# Minibinder variants against TsaE

The target is the tRNA threonylcarbamoyladenosine biosynthesis protein TsaE from Alphaproteobacteria.

Target sequence: MTASRFDPQPDTGLADAPFDLPDETATAHLGAALAGLLRVGDVVALRGDLGAGKTALARAIIRARVGDPIAEVPSPTFTLLQTYDGTDGLPLAHYDLYRLDRPEDVFELDFDDALASGATLIEWPDRLGPLLPRDRLDLTLTIAGPTARHAVLTASGLAWADRLKSLRA

Starting binder sequence: NPNGRRLTFREMLRIAMRTARQAMRDAGKADARVRAVKVAEEGDTLIFTVNFRDSRGERTVVVVAVRAN

This is the structural model for those sequences.
């Protein structure tokens, strides 16, 4: 029954939560914790420069939901969309929108269905412009060292505000 | 593209997805949902591999090659 130990502000980054990720094990732990909080309709927007670790974190979340390593086809291929069936039945869609030119083209990839049926992980979320769901978790990665990353998690809207607090506990 | 220019990635994606969905309709599987889209580049050609799954869980893969020119 204590007052908030931080001073939340409405909808403009109030629930920022910094995490130091000194190695891949820390990234896997964050991924697993996030995976455990996912619900139908959730969007996790993965931000950061190329090489910042967005795909590695996406894989950690996916691995925690599906239980198996994810094999990827080597270059020259790339994946716009891959979906997964979690062991608990929660569908998980992973979008990489790096090559997307117009936001509305995401509907060629059944984005409405993904949002309605399960949780959605989005790399390069700014490609969606106004179509990026306002109720979401933003996760921004920056490089802190050869294996180290710094993550800032920001709840946009109300759905993640309380769940983000549980990640810090 | 009205000026005879090379197709953009956007235009090629739209062609590929419309083609793949038409193939699914022609096969009587219009209810199928997209489960994966992968792209390979071969010169001026993009090769789209589109995975569908219908409500019964049946999987179908449609491969569409789209040339930029």
């Amino acid at each position: 029954m204590t007052a908030s130990r931080f001073d939340p502000q409405p909808d403009t980054g109030l629930a920022d939560a910094p995490f130091d990720l000194p190695d891949e094990t820390a990234t896997a732990h964050l991924g697993a914790a996030l995976a455990g909080l996912l619900r139908v309709g959730d969007v996790v927007a993965l931000r950061g420069d190329l090489g910042a670790g967005k795909t590695a974190l996406a894989r950690a979340i996916i691995r925690a939901r599906v239980g198996d390593p994810i094999a990827e086809v080597p270059s020259p291929t790339f994946t716009l969309l891959q979906t997964y069936d979690g062991t608990d039945g929660l569908p998980l869609a992973h979008y990489d929108l790096y090559r997307l030119d117009r936001p509305e083209d995401v509907f060629e990839l059944d984005f409405d269905d993904a949002l309605a049926s399960g949780a959605t992980l989005i790399e390069w979320p700014d490609r969606l412009g106004p179509l990026l769901p306002r109720d979401r978790l933003d996760l921004t990665l920056t490089i802190a060292g050869p294996t180290a990353r710094h993550a800032v998690l920001t709840a946009s809207g109300l759905a993640w505000a309380d769940r983000l607090k549980s990640l810090r506990a | 593209n009205p000026n005879g220019r090379r197709l953009t990635f956007r235009e090629m994606l739209r062609i590929a997805m419309r083609t793949a969905r038409q193939a699914m309709r022609d096969a009587g599987k219009a209810d199928a949902r997209v489960r994966a889209v992968k792209v390979a580049e071969e010169g001026d050609t993009l090769i789209f591999t589109v995975n569908f799954r219908d409500s019964r869980g049946e999987r179908t893969v449609v491969v569409v090659a789209v040339r930029a020119n």

All structures and outcomes here come from computed predictions of the interface, not from measurements.

## 1. V39P

This variant's predicted affinity rises far above that of the starting design. In the binder's first strand, V39 makes a backbone hydrogen bond with target F78 and lies against F78 and L80. Proline, which has no backbone NH, keeps only the L80 contact. Binder L13 now reaches target L80, while binder F9 leaves target F78. These contacts do not readily explain so large a gain. The variant becomes the reference, on which further replacements are made.

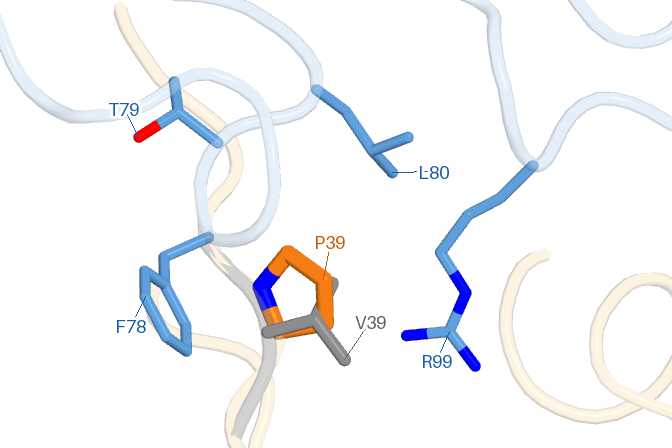
V39P with target F78, T79, L80 and R99; the old side chain is gray, the new one orange and the target's residues blue. In every panel, a dashed line is a polar contact in that particular model; the text follows the consensus of the predictions, so the two can differ.

## 2. F9L, R10E, M17N

Predicted affinity after these replacements is greatly reduced, and the binder cannot be placed reliably on the target. In the reference, binder F9 touches target L80 and R99, R10 pairs with target D105, and M17 meets target E108. A glutamate facing D105 may be repelled, though its effect is not isolated.

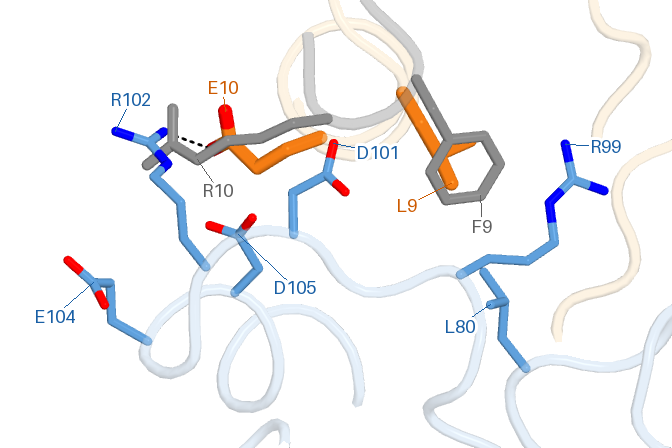
R10E and F9L with target L80, R99, D101 and D105.

## 3. L13M, R33Y, A36V

Relative to the reference, this set is predicted to strongly disfavor complex formation. Binder M13 extends from target L80 to D105 and E108, and V36 still meets target Q82. Y33 gives up arginine's packing and salt bridge with target D113 and only grazes D110, one possible source of the decline.

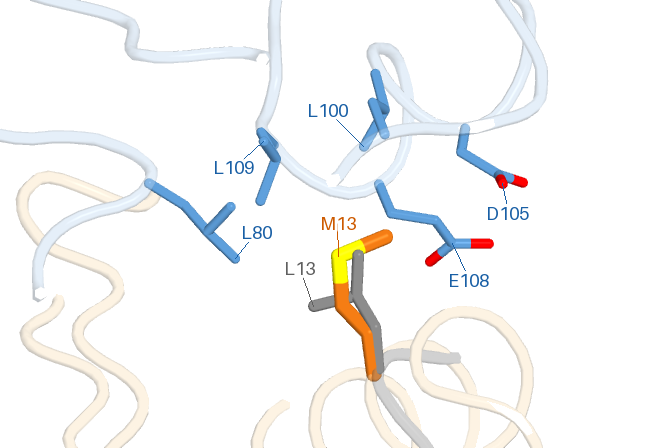
L13M with target L80, L100, D105, E108 and L109.

## 4. R33H, P39L

With this pair included, the binder is expected to fall far short of the reference. Binder H33 loses target D113, while L39 restores the backbone bond to target F78 but leaves L80. Binder L13 also slips off L80, so poorer nonpolar packing may contribute.

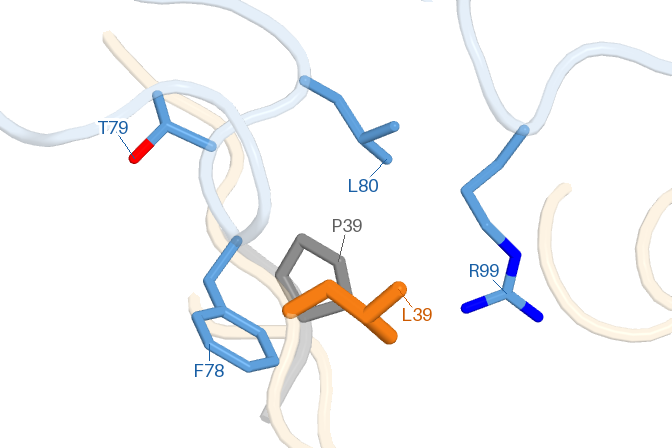
P39L with target F78, T79, L80 and R99.

## 5. R10I

The R10I variant's computed affinity sinks below the reference's. Isoleucine rests against target L100, D101 and D105 but cannot keep arginine's salt bridge to D105. Binder R14 takes over both that bridge and the closeness to positively charged target R102. This acidic patch appears to prefer a positive side chain at binder position 10.

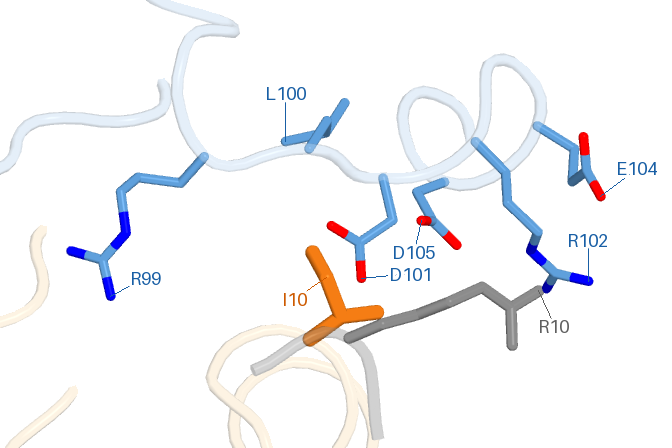
R10I with target L100, D101, R102, E104 and D105.

## 6. F9D, V37I, K38V

Modelled affinity after these changes is sharply reduced. Binder D9 gains a salt bridge to target R99 but loses L80. I37 keeps the backbone bond to target L81 and drops the one to L80, while V38 loses lysine's contacts with target T79 and Q82. The new charge pair probably cannot offset the looser strand pairing and lost packing.

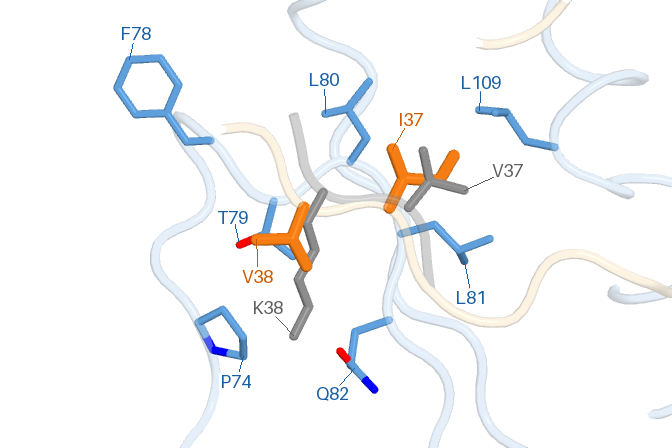
V37I and K38V with target T79, L80, L81 and Q82.

## 7. F9W, M17R, A36I

Compared with the reference, these replacements seem to make the predicted complex much less favorable. No dependable binding arrangement emerges. Larger side chains replace those facing target L80 and R99, E108, and Q82 respectively, so crowding is plausible but unconfirmed.

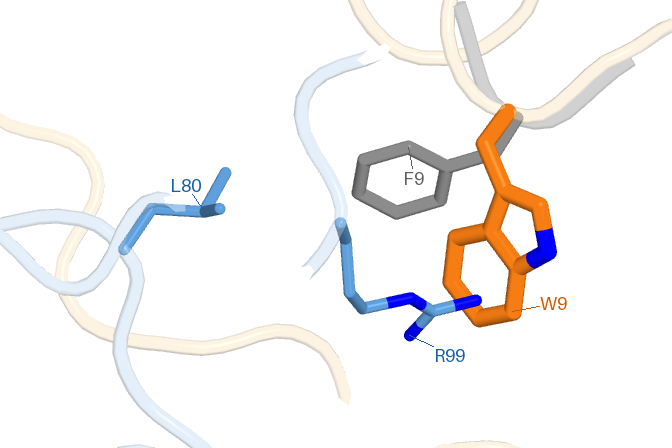
F9W laid onto the earlier design's pose, with target L80 and R99.

## 8. L13F, R67P

Carrying this pair, the binder is predicted to outbind the reference. Where binder L13 touches only target L80, F13 also reaches L100, E108 and L109, and binder R14 gains a salt bridge to target D105. The ring plausibly fills this leucine-rich patch better. Binder position 67 has no lasting target contact before or after, though an indirect effect is possible. Both replacements enter the reference.

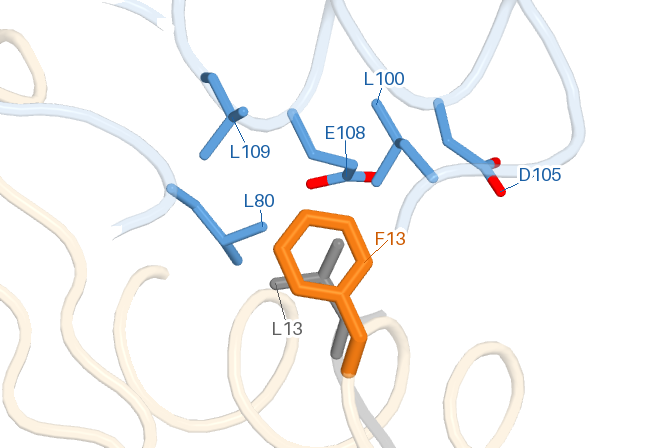
L13F with target L80, L100, E108 and L109.

## 9. P39V, N51Y

This variant's predicted affinity stays about level with the reference's. Binder V39 regains the backbone bond to target F78, and binder F9 touches that ring again, while position 51 remains off the interface. The added contacts bring no clear benefit, and the reference stands.

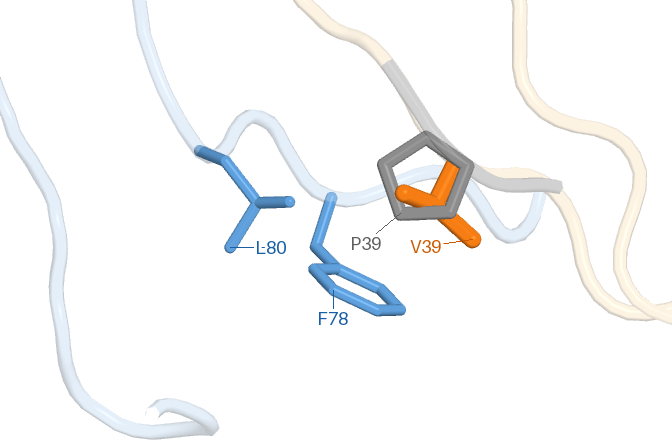
P39V with target F78 and L80.

## 10. R14V, K38Q, P39V

Computed affinity after these replacements is essentially unchanged. Binder V14 loses the salt bridge to target D105, and Q38 keeps target T79 but loses the hydrogen bond to Q82. V39 again bonds to the backbone of target F78. The losses may be minor or balanced by that gain; none of the changes is kept.

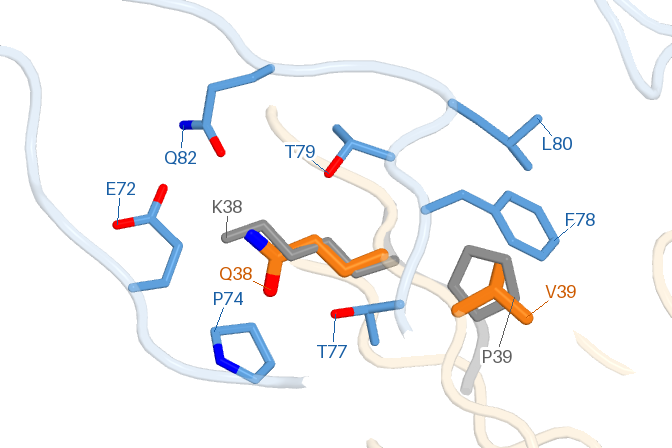
P39V and K38Q with target F78, T79, L80 and Q82.

## 11. F9Y, F13L, E41R

Against the reference, this set is modelled as strongly disfavoring the complex. Binder Y9 keeps the contact with target R99, but L13 retreats to target L80 alone. R41 leaves target F78 and brings a positive charge near R99. Lost packing and repulsion could both contribute.

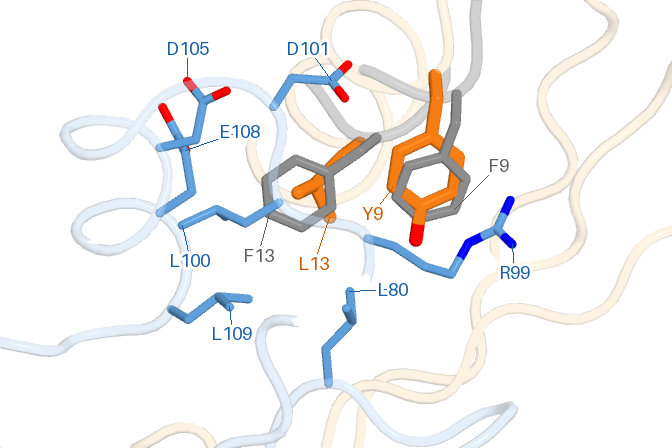
F13L and F9Y with target L80, R99, L100 and L109.

## 12. F9E, R14K, E41M

With these replacements, the binder is expected to underperform the reference. Binder E9 trades packing on target R99 for a salt bridge, and K14 pairs with target D105 and E108. Binder M41 and P39 both lose touch with target F78. Charge pairs seem a poor substitute for this packing.

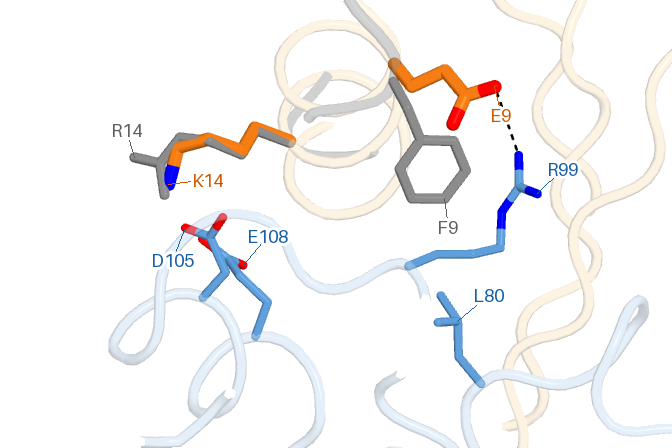
R14K and F9E with target L80, R99, D105 and E108.

## 13. P39V, A40R, F52L

This variant's modelled affinity rises above the reference's. Binder V39 bonds to the backbone of target F78, R40 brushes target P76 and T77, and L52 stays off the interface. Binder E41 gains a backbone bond to target P76, F9 regains target F78, and R59 pairs with target D85. Longer strand pairing may help. Since variants 9 and 10 also carry P39V without a gain, A40R or F52L probably contributes. All three replacements enter the reference.

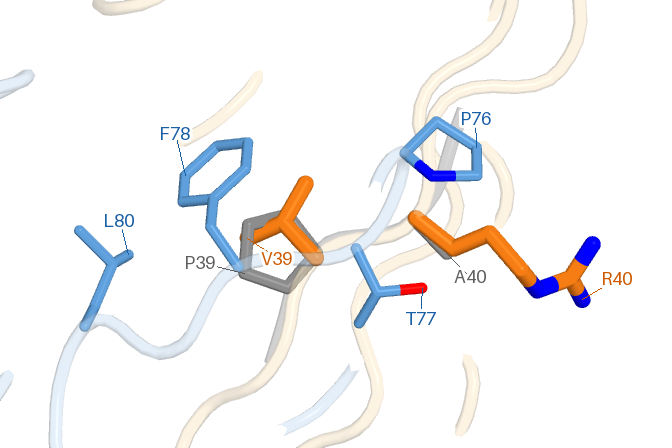
P39V and A40R with target P76, T77, F78 and L80.

## 14. F9V

Predicted affinity after F9V is greatly reduced. Binder F9 lies against target F78 and R99, whereas the shorter valine holds neither. With no other replacement involved, the result suggests that the ring's reach and flat surface matter.

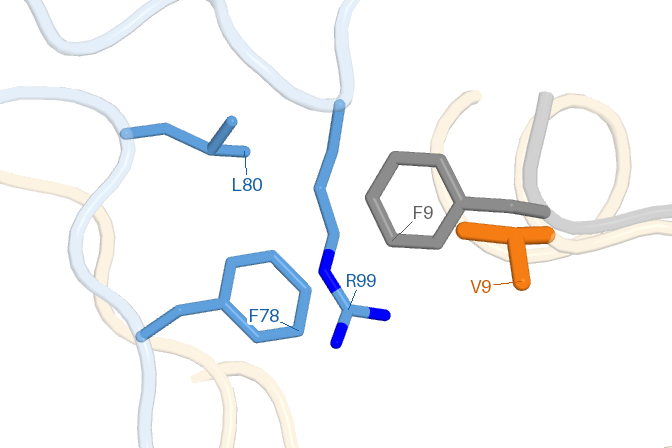
F9V with target F78, L80 and R99.

## 15. R21Q

Relative to the reference, R21Q is predicted to leave complex formation largely unaffected. Glutamine loses the salt bridges to target E108 and D110 and the hydrogen bond to the E108 backbone. The bridge from binder R33 to target D113 also disappears. These pairs apparently add little, perhaps because water competes for them. The reference keeps R21.

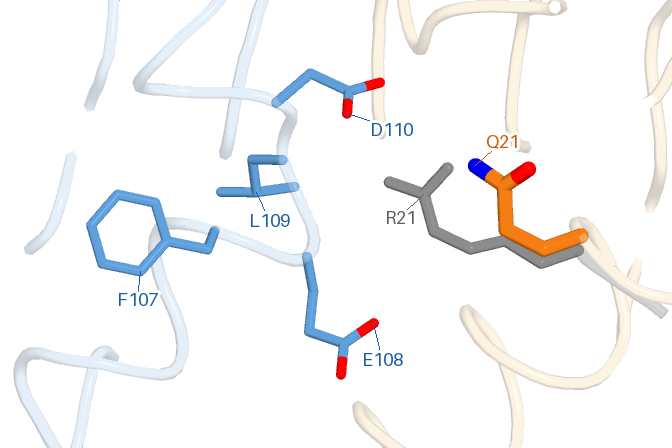
R21Q with target F107, E108, L109 and D110.

## 16. K38W

With K38W included, the binder is expected to track the reference closely. Tryptophan preserves the contacts with target T79 and Q82 and adds V73 and P76. Binder E41 loses its backbone bond to target P76, and R33 its bridge to target D113, possibly cancelling the gain. The reference keeps K38.

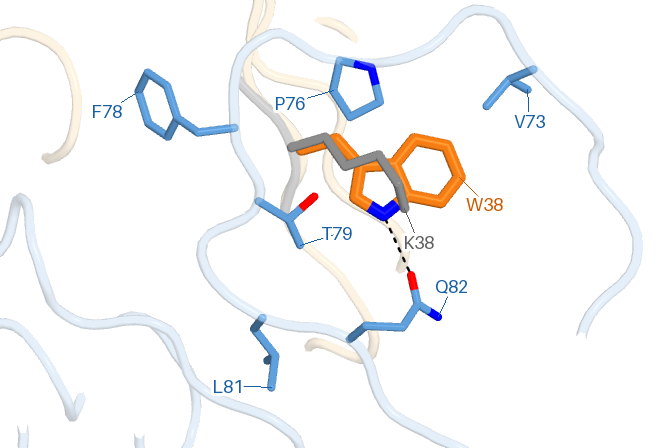
K38W with target V73, P76, T79 and Q82.

## 17. R40Y, E41D

This variant's computed affinity stays roughly level with the reference's. Binder Y40 lies along target P74, S75 and P76. The shorter D41 bonds to target T77, giving up the P76 backbone bond and the R99 salt bridge, while binder K38 gains a bridge to target E72. The exchange appears even, and neither replacement is kept.

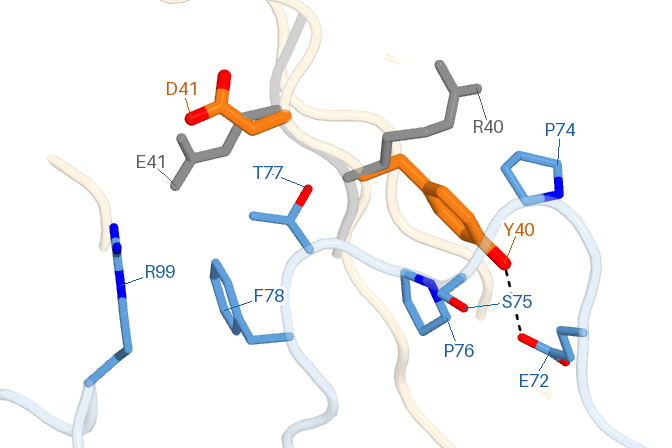
R40Y and E41D with target P74, S75, P76, T77 and R99.

## Final design and what TsaE favors

Variant 13 is the best overall and is predicted to bind far better than the start. It carries L13F, A40R, F52L and R67P, with position 39 back to valine.

Final binder sequence: NPNGRRLTFREMFRIAMRTARQAMRDAGKADARVRAVKVREEGDTLIFTVNLRDSRGERTVVVVAVPAN

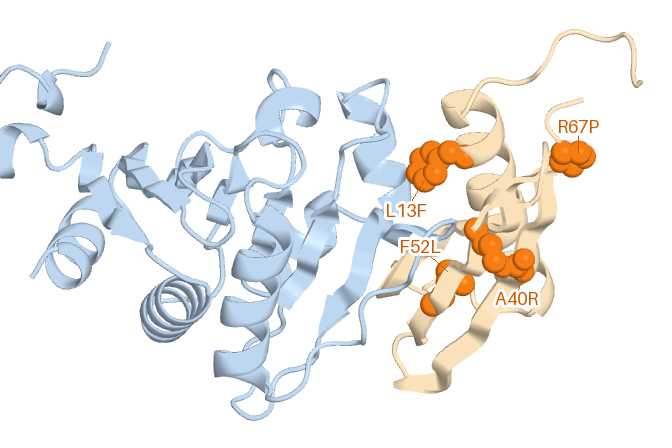
The final complex, with the target pale blue, the binder pale orange and side chains that differ from the start as orange spheres.

On the binder's helix, the predictions favor phenylalanine at position 9 against target F78 and R99, and arginine at position 10 beside target E104 and D105. Single replacements support both. They also favor phenylalanine at position 13 against target L80 and L109, although that evidence comes from combined changes.

In the binder's first strand, the favored design pairs the backbones of R35, V37, V39 and E41 with the target segment from P76 to T83. Position 39 accepts a compact nonpolar residue, valine or proline. Binder positions 14, 21, 38 and 40 tolerate quite different side chains, and extra contacts there need not improve predicted binding.

The predictions argue against shrinking binder F9 to valine or removing the charge of R10. Less certainly, they disfavor replacing binder R33 or placing a positive charge at position 41, next to target R99.